Student: The target is the Por secretion system C-terminal sorting domain-containing protein from Maribacter ulvicola.

Target sequence: MLFMVVSVGLYAQDTIHINNLPNDEISGFKLYPNPVIADIVYVTSQHNTLKEVKIYNVFGELVLNEKLTAKAMNISKLSPGVYVVQVTEQGKSITRKLVVK

Starting nanobody, with both chains numbered sequentially: QVQLVESGGGLVQPGGSLRLSCVASGFTSNNEAINWFRQAPGKEREFVAGVNLIIDLTYYADSVKGRFTVSRDDAKNTVYLQMNSLKPEDTGVYYCKRSSFFSSYGLWGQGTQVTVSS

Backbone model:
């Protein structure tokens, strides 16, 4: 059992002391421009290998799912709004906010 | 198994305030959105306000913007809807829905009645 130093009668802190590690799993990852005004967003990393790009609206519905071998991704299907972008490259993943204007 | 329980509804005069709570029992994760919907008699459920936990973003329907506020207490697995300046058109059953981004399920609470009337 994880022994958390959680004082009964105190509100729990927002930290799990043992497993609070950074979540950046794709080296050199960039998603730009953000906000994006045009129909193209760039999805890059240090190695720039095949990426699976999934884009969800704020409600959790998948609205775009592409396997990307280039850096440029066409997002013309997306209406203006805020989206969650999940990118997977070589078994590593990263999640970012994307603002489409 | 995760279950959602809404509370805090009631009868209030126009201009009054209520705070709704949506308590989740069981494990929650960062890969979720928690959304409030409401349903007036004879109408479909409509989106009110929500929070996307992945990107830490709150968002609101135009009809409630500036009057309602979503907040959360992660230690209690609770999302709140603070409703101020209430109007008769805010009357309805308020539901919270928890949606997972990486699976095909969503969970609804049983709902809590909000009535805004003189």
């Amino acid at each position: 059992m994880l022994f958390m130093v959680v004082s009964v009668g105190l509100y729990a802190q927002d930290t799990i002391h043992i497993n609070n590690l950074p979540n950046d799993e794709i080296s050199g990852f960039k998603l730009y421009p953000n906000p994006v005004i045009a129909d193209i967003v760039y999805v890059t990393s240090q190695h720039n290998t095949l990426k699976e790009v999934k884009i969800y609206n704020v409600f959790g519905e998948l609205v775009l799912n592409e396997k990307l071998t280039a850096k440029a991704m066409n997002i013309s299907k997306l209406s203006p709004g805020v989206y969650v972008v999940q990118v997977t490259e070589q078994g590593k993943s990263i999640t970012r906010k994307l603002v489409v204007k | 198994q995760v279950q959602l329980v809404e509370s805090g509804g009631g009868l209030v005069q126009p201009g009054g305030s209520l705070r709704l709570s949506c308590v989740a029992s069981g494990f929650t994760s960062n890969n979720e959105a928690i959304n409030w919907f409401r349903q007036a008699p004879g109408k479909e459920r409509e989106f009110v306000a929500g929070v996307n936990l992945i990107i830490d973003l709150t968002y609101y329907a135009d009809s409630v913007k500036g009057r309602f506020t979503v907040s959360r207490d992660d230690a209690k697995n609770t999302v709140y809807l603070q409703m101020n300046s209430l109007k008769p058109e805010d009357t309805g059953v308020y539901y919270c829905k928890r949606s997972s981004f990486f699976s095909s399920y969503g969970l609804w609470g049983q709902g809590t009645q909000v009535t805004v009337s003189s």

Every structure and effect discussed here comes from computational prediction, not measurement.

What does I55Y/Y59I/F102S do to the starting nanobody?

Tutor: It gives a predicted loss, so the start remains the current lead. Originally, binder Ile55 rests against target Val84 and Lys97, and binder Phe102 against target Gln86. Binder Tyr59 touches target Val58 and Phe59 and hydrogen-bonds to the Val58 backbone. The mutant cannot be placed reliably, leaving it unclear which change matters.

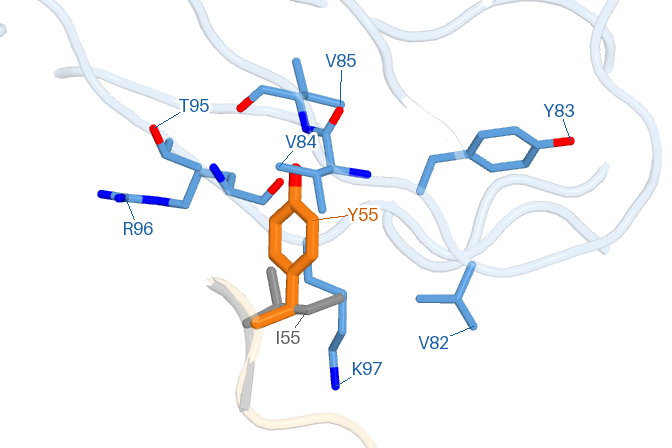
I55Y is overlaid on the earlier pose near target Val84 and Lys97, with the old side chain gray, the new one orange and target residues blue. These views use one predicted model apiece and draw its polar contacts as dashes; some don't hold up in repeat predictions, and the text doesn't count them.

Student: How about N35D/L57K/F101I?

Tutor: That is also a predicted loss. In the current lead, Asn35 grazes target Phe59, Leu57 meets target Val82, and Phe101 covers target Tyr56, Gly60 and Val84. Putting two charges beside nonpolar residues may be costly, but the mutant has no dependable pose to support that idea.

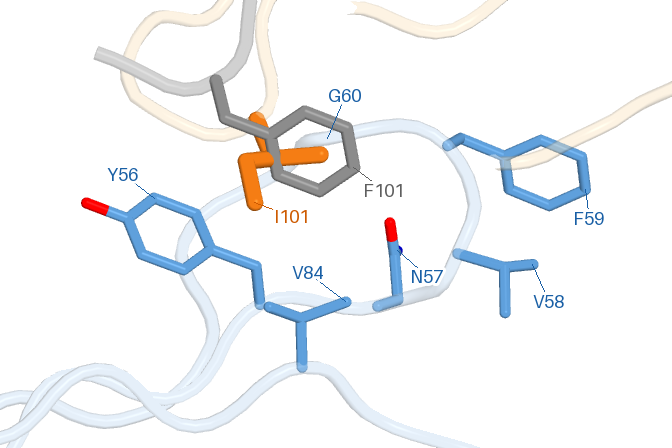
F101I is superimposed on the earlier pose beside target Tyr56, Gly60 and Val84.

Student: What happens with I55Y/F101Y?

Tutor: A predicted loss follows. Binder Ile55 and Phe101 both touch target Val84, and tyrosines add bulk at 55 and a hydroxyl at each site. That could suit a nonpolar surface poorly, though where this mutant sits is uncertain.

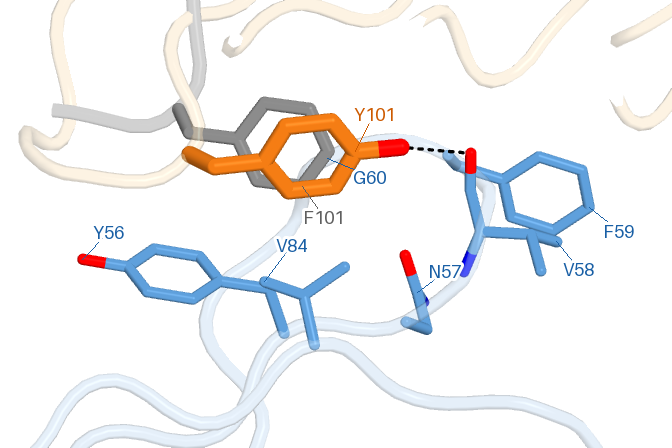
F101Y is shown with target Tyr56, Phe59, Gly60 and Val84.

Student: And A33S/S99V?

Tutor: This design earns a predicted gain and becomes the current lead. Binder Ala33 lies against target Phe59, whereas Ser33 hydrogen-bonds to the backbone of target Val58. Binder Ser99 only brushes Phe59, while Val99 settles against target Gly60. A small hydroxyl and a compact hydrophobic group plausibly suit this target loop, but they arrive together and the binder moves, so neither gets sole credit.

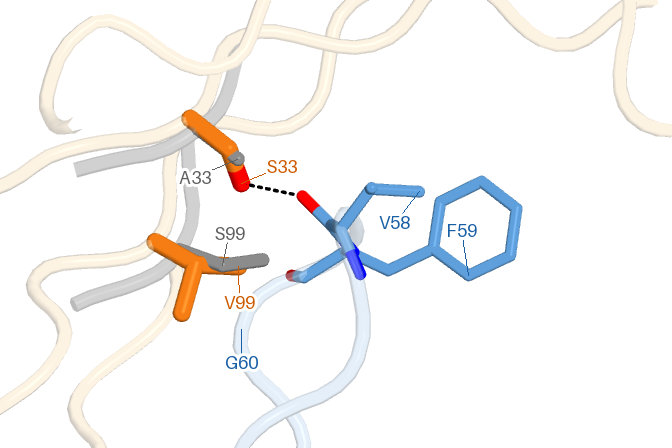
A33S/S99V appears near target Val58, Phe59 and Gly60, with the old binder overlaid on the new pose.

Student: What does L57Y/F101I do on that background?

Tutor: It brings a large predicted gain, and both mutations carry forward. Binder Tyr57 keeps leucine's contact with target Val82 and also reaches Val58. As the pose adjusts, binder Ile101 retains target Tyr56 and Gly60 but gives up phenylalanine's contacts with Phe59 and Val84. The broader ring at 57 may help by bridging strand and loop. F101I also occurs in an earlier losing design, so its partners or background seem to matter.

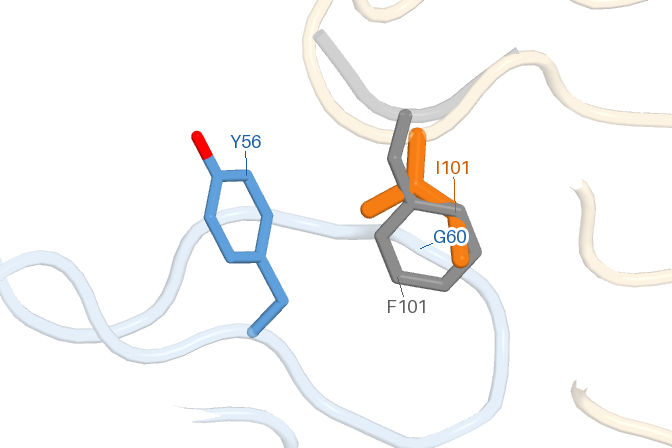
F101I is drawn beside target Tyr56 and Gly60, with the old binder placed on the new pose.

Student: How does N52S/Y59V fare?

Tutor: The predicted loss is large. Binder Asn52 and Tyr59 each hydrogen-bond to the backbone of target Val58. Serine may be too short to reach, and valine's side chain cannot form such a bond. This is inference, since no reliable pose emerges.

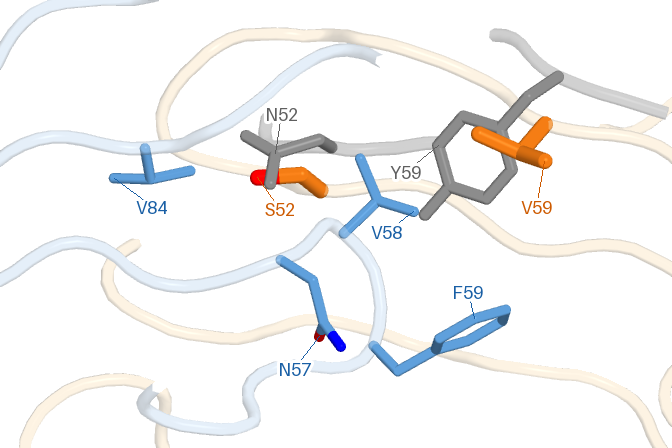
N52S/Y59V is shown around target Asn57, Val58 and Phe59.

Student: What about N30S/S100I/Y105F?

Tutor: A predicted gain makes this the current lead. None of the three original binder residues contacts the target steadily. Now Ile100 lies against target Ile18, Ser30 skims it, and Phe105 still has no lasting contact.

The binder also repositions. Its Thr28 pairs backbone to backbone with target Ile16 and touches His17, while its Ser29 bonds to the backbone of target Ile18. Engaging this additional loop probably helps, although no mutation is tested alone.

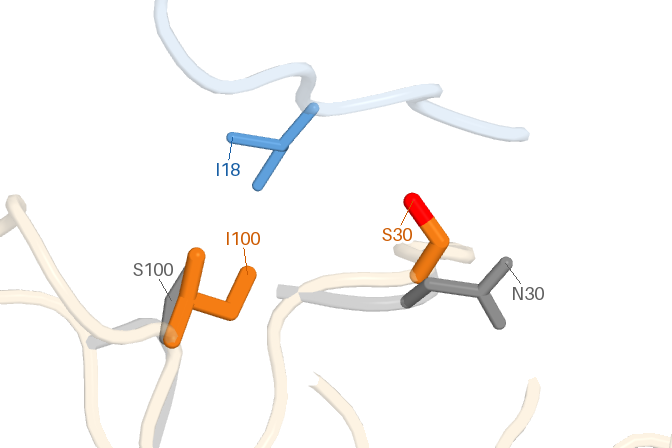
N30S/S100I appears beside target Ile18, with the old binder superimposed on the new pose.

Student: What comes of G26S alone?

Tutor: It produces a predicted loss. Binder Gly26 makes a backbone hydrogen bond with target Ile16, which Ser26 lacks. The pose changes, and binder Thr28 and Ser29 lose their links to target Ile16, His17 and Ile18, although binder Asn52 gains packing against target Val58. Glycine may allow a backbone shape that aligns this part of CDR1, the first binding loop.

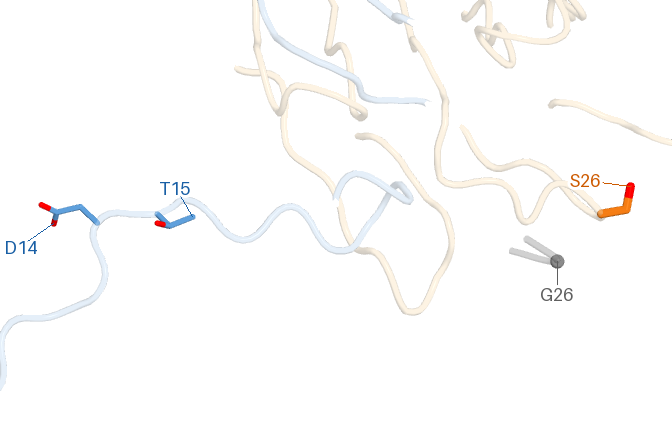
G26S is shown near target Asp14 and Thr15.

Student: And Y57V/F102W?

Tutor: The pair is a predicted loss. Binder Val57 only grazes target Val82 and Lys97, where tyrosine covers Val58 and Val82. Binder Trp102 keeps phenylalanine's contacts with target Asn20, Tyr56, Val84 and Gln86 and adds a hydrogen bond to Asn20, while binder Phe27 picks up target Ile18. Reduced packing at 57 may outweigh those additions.

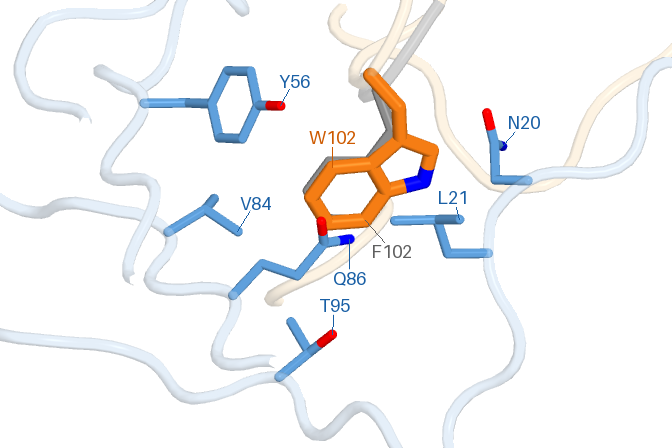
F102W is drawn among target Asn20, Tyr56, Val84 and Gln86.

Student: Where does N31Y/Y57K land?

Tutor: At a large predicted loss. Binder Asn31 lightly touches target Ile18, Asn19 and Asn20, and Tyr31 instead rests on target Leu21. Binder Lys57 loses both target valines, and binder Tyr59 loses its bond to target Val58 and its contact with Phe59. New packing by binder Ile55, Val99 and Phe102 does not compensate. Like the valine design, this suggests that 57 benefits from a broad, uncharged side chain.

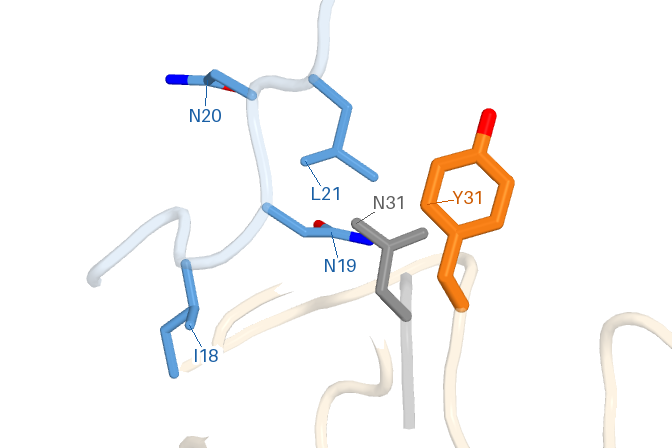
N31Y appears alongside target Ile18, Asn19, Asn20 and Leu21.

Student: What does Y59M do by itself?

Tutor: It causes a large predicted loss. Binder Met59 still touches target Val58 and Phe59 but cannot supply tyrosine's hydrogen bond to the backbone. The binder shifts, its Val99 gaining target Gly60 and its Thr28 losing target His17. Hydrophobic contact alone appears insufficient at 59.

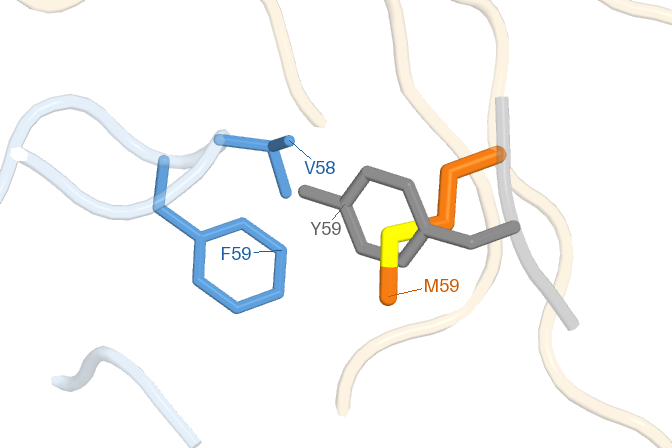
Y59M is shown with target Val58 and Phe59.

Student: How does S33F turn out?

Tutor: Here too there is a large predicted loss. Binder Ser33 bonds to the backbone of target Val58 and nestles against Phe59. Phenylalanine removes the hydroxyl and probably crowds the loop, though the mutant's placement is too uncertain to show that.

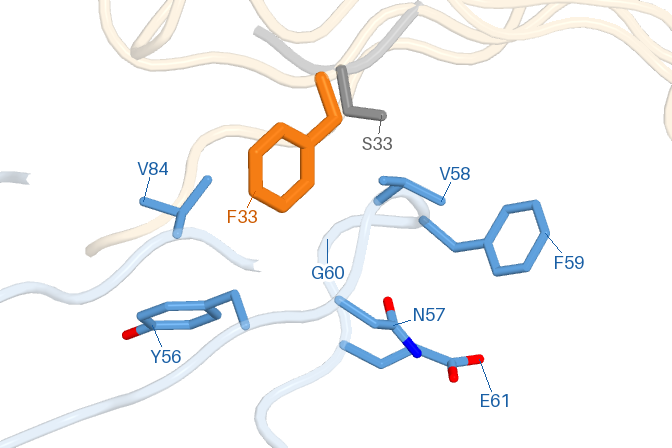
S33F is drawn near target Val58, Phe59 and Gly60.

Student: What about G26D/F27L/S33L?

Tutor: This design suffers a large predicted loss. Binder Leu33 keeps contact with target Phe59 but lacks serine's bond to Val58. Binder Asp26 loses glycine's bond to target Ile16, and Leu27 loses phenylalanine's faint contact with target Thr15 and Ile16. In the altered pose, binder Thr28 and Ser29 also lose their links to that stretch. Disturbing both target loops may explain the size of the effect.

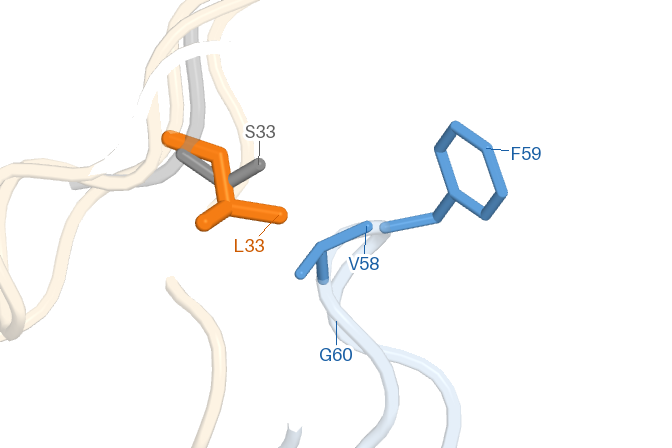
S33L appears by target Val58, Phe59 and Gly60, with the old binder overlaid on the new pose.

Student: And S29R/F102Y?

Tutor: The result is a large predicted loss. Binder Ser29 touches target Ile18 and bonds to its backbone, while Arg29 does neither. Binder Tyr102 keeps target Tyr56 and Gln86 but drops Asn20 and Val84. The binder moves, and its Thr28 lets go of target Ile16 and His17. Arginine may be too long for this close approach, but the added hydroxyl at 102 could also contribute.

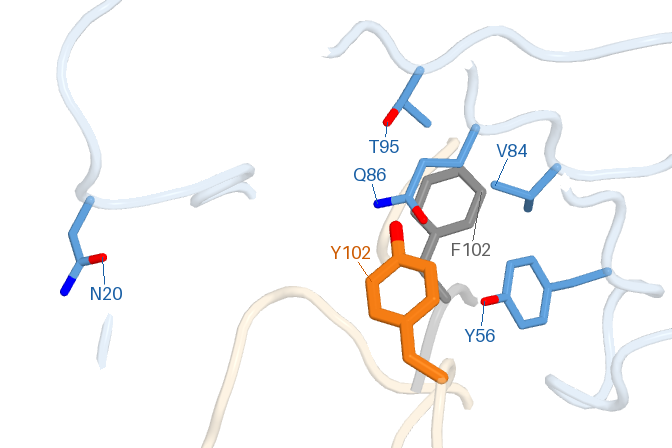
F102Y is shown among target Asn20, Tyr56, Val84 and Gln86.

Student: What is the effect of I54A?

Tutor: It yields a predicted gain and becomes the current lead. Binder Ile54 presses against target Val84 and Thr95, which Ala54 hardly reaches. The contacts do not explain the improvement, though a smaller side chain might relieve crowding.

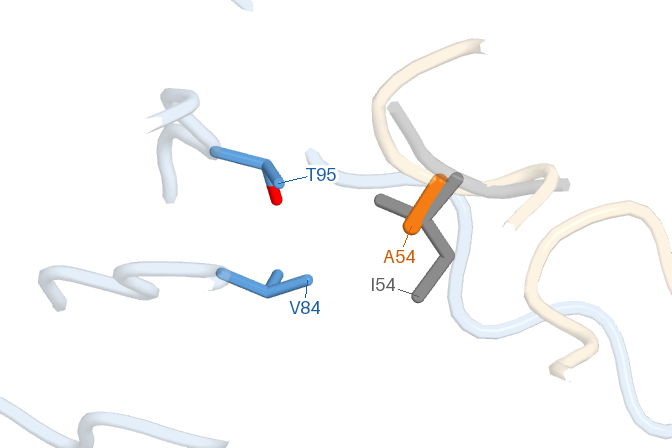
I54A is drawn next to target Val84 and Thr95.

Student: How does Y59L compare with that lead?

Tutor: It shows a predicted loss. Binder Leu59 merely brushes target Val58, without tyrosine's backbone bond or its contact with target Phe59. Together with methionine, this suggests that both the ring's reach and its hydroxyl are useful.

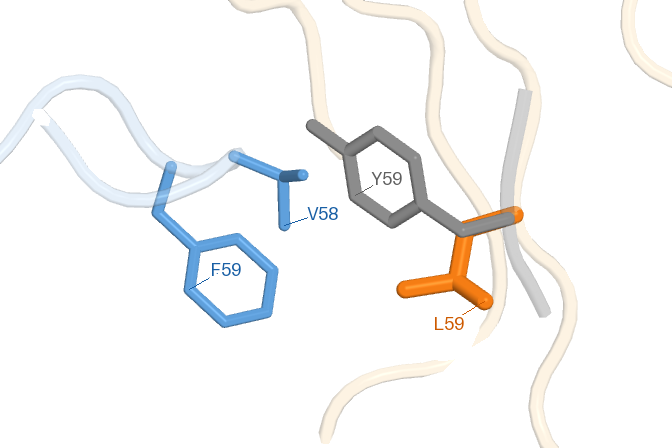
Y59L appears beside target Val58 and Phe59.

Student: And S103A?

Tutor: The prediction is essentially unchanged, so the current lead keeps Ser103. That residue's light touch on target Ile18 disappears with alanine, as does binder Ser29's bond to the Ile18 backbone. Neither interaction seems indispensable here.

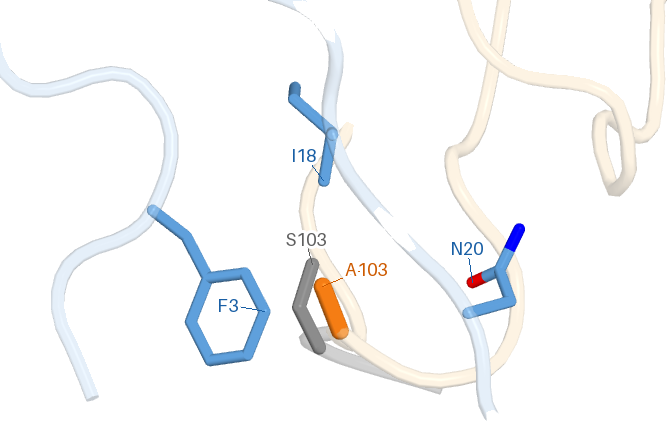
S103A is shown with target Phe3, Ile18 and Asn20.

Student: Which design is best overall?

Tutor: The one carrying N30S/A33S/I54A/L57Y/S99V/S100I/F101I/Y105F. It has a confidently modelled interface and represents a large predicted gain over the start.

Final sequence: QVQLVESGGGLVQPGGSLRLSCVASGFTSSNESINWFRQAPGKEREFVAGVNLAIDYTYYADSVKGRFTVSRDDAKNTVYLQMNSLKPEDTGVYYCKRVIIFSSFGLWGQGTQVTVSS

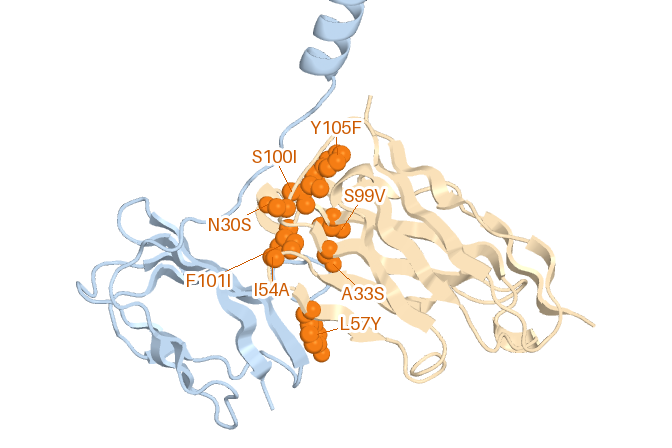
The whole final complex has the target in pale blue and the binder in pale orange, with side chains that differ from the start as orange spheres.

Student: So what does this target want from a binder?

Tutor: The predictions favor hydrogen bonds to its loop backbones, surrounded by nonpolar packing. Binder Ser33, Asn52 and Tyr59 all bond to the backbone of target Val58, while binder Ser33, Asn35, Phe47 and Tyr59 surround target Phe59. Single mutations most directly support a small polar residue at 33 and tyrosine at 59.

Nearby, the favored binder side chains are hydrophobic or aromatic. Tyr57 spans target Val58 and Val82, Ile55 meets target Val84 and Lys97, and Val99 and Ile101 cover target Gly60. Phe102 reaches target Asn20, Tyr56, Val84 and Gln86. At binder position 54, alanine is preferred to isoleucine.

Along target Ile16 to Ile18, the predictions favor binder Gly26 and Thr28 for backbone pairing, a small Ser29, and Ile100 for packing. They argue against bulk at 33 and against replacing Gly26 or Tyr59. Charges at 26, 29, 35 or 57 and tyrosine at 55 also look unfavorable, though that evidence comes only from combined mutations.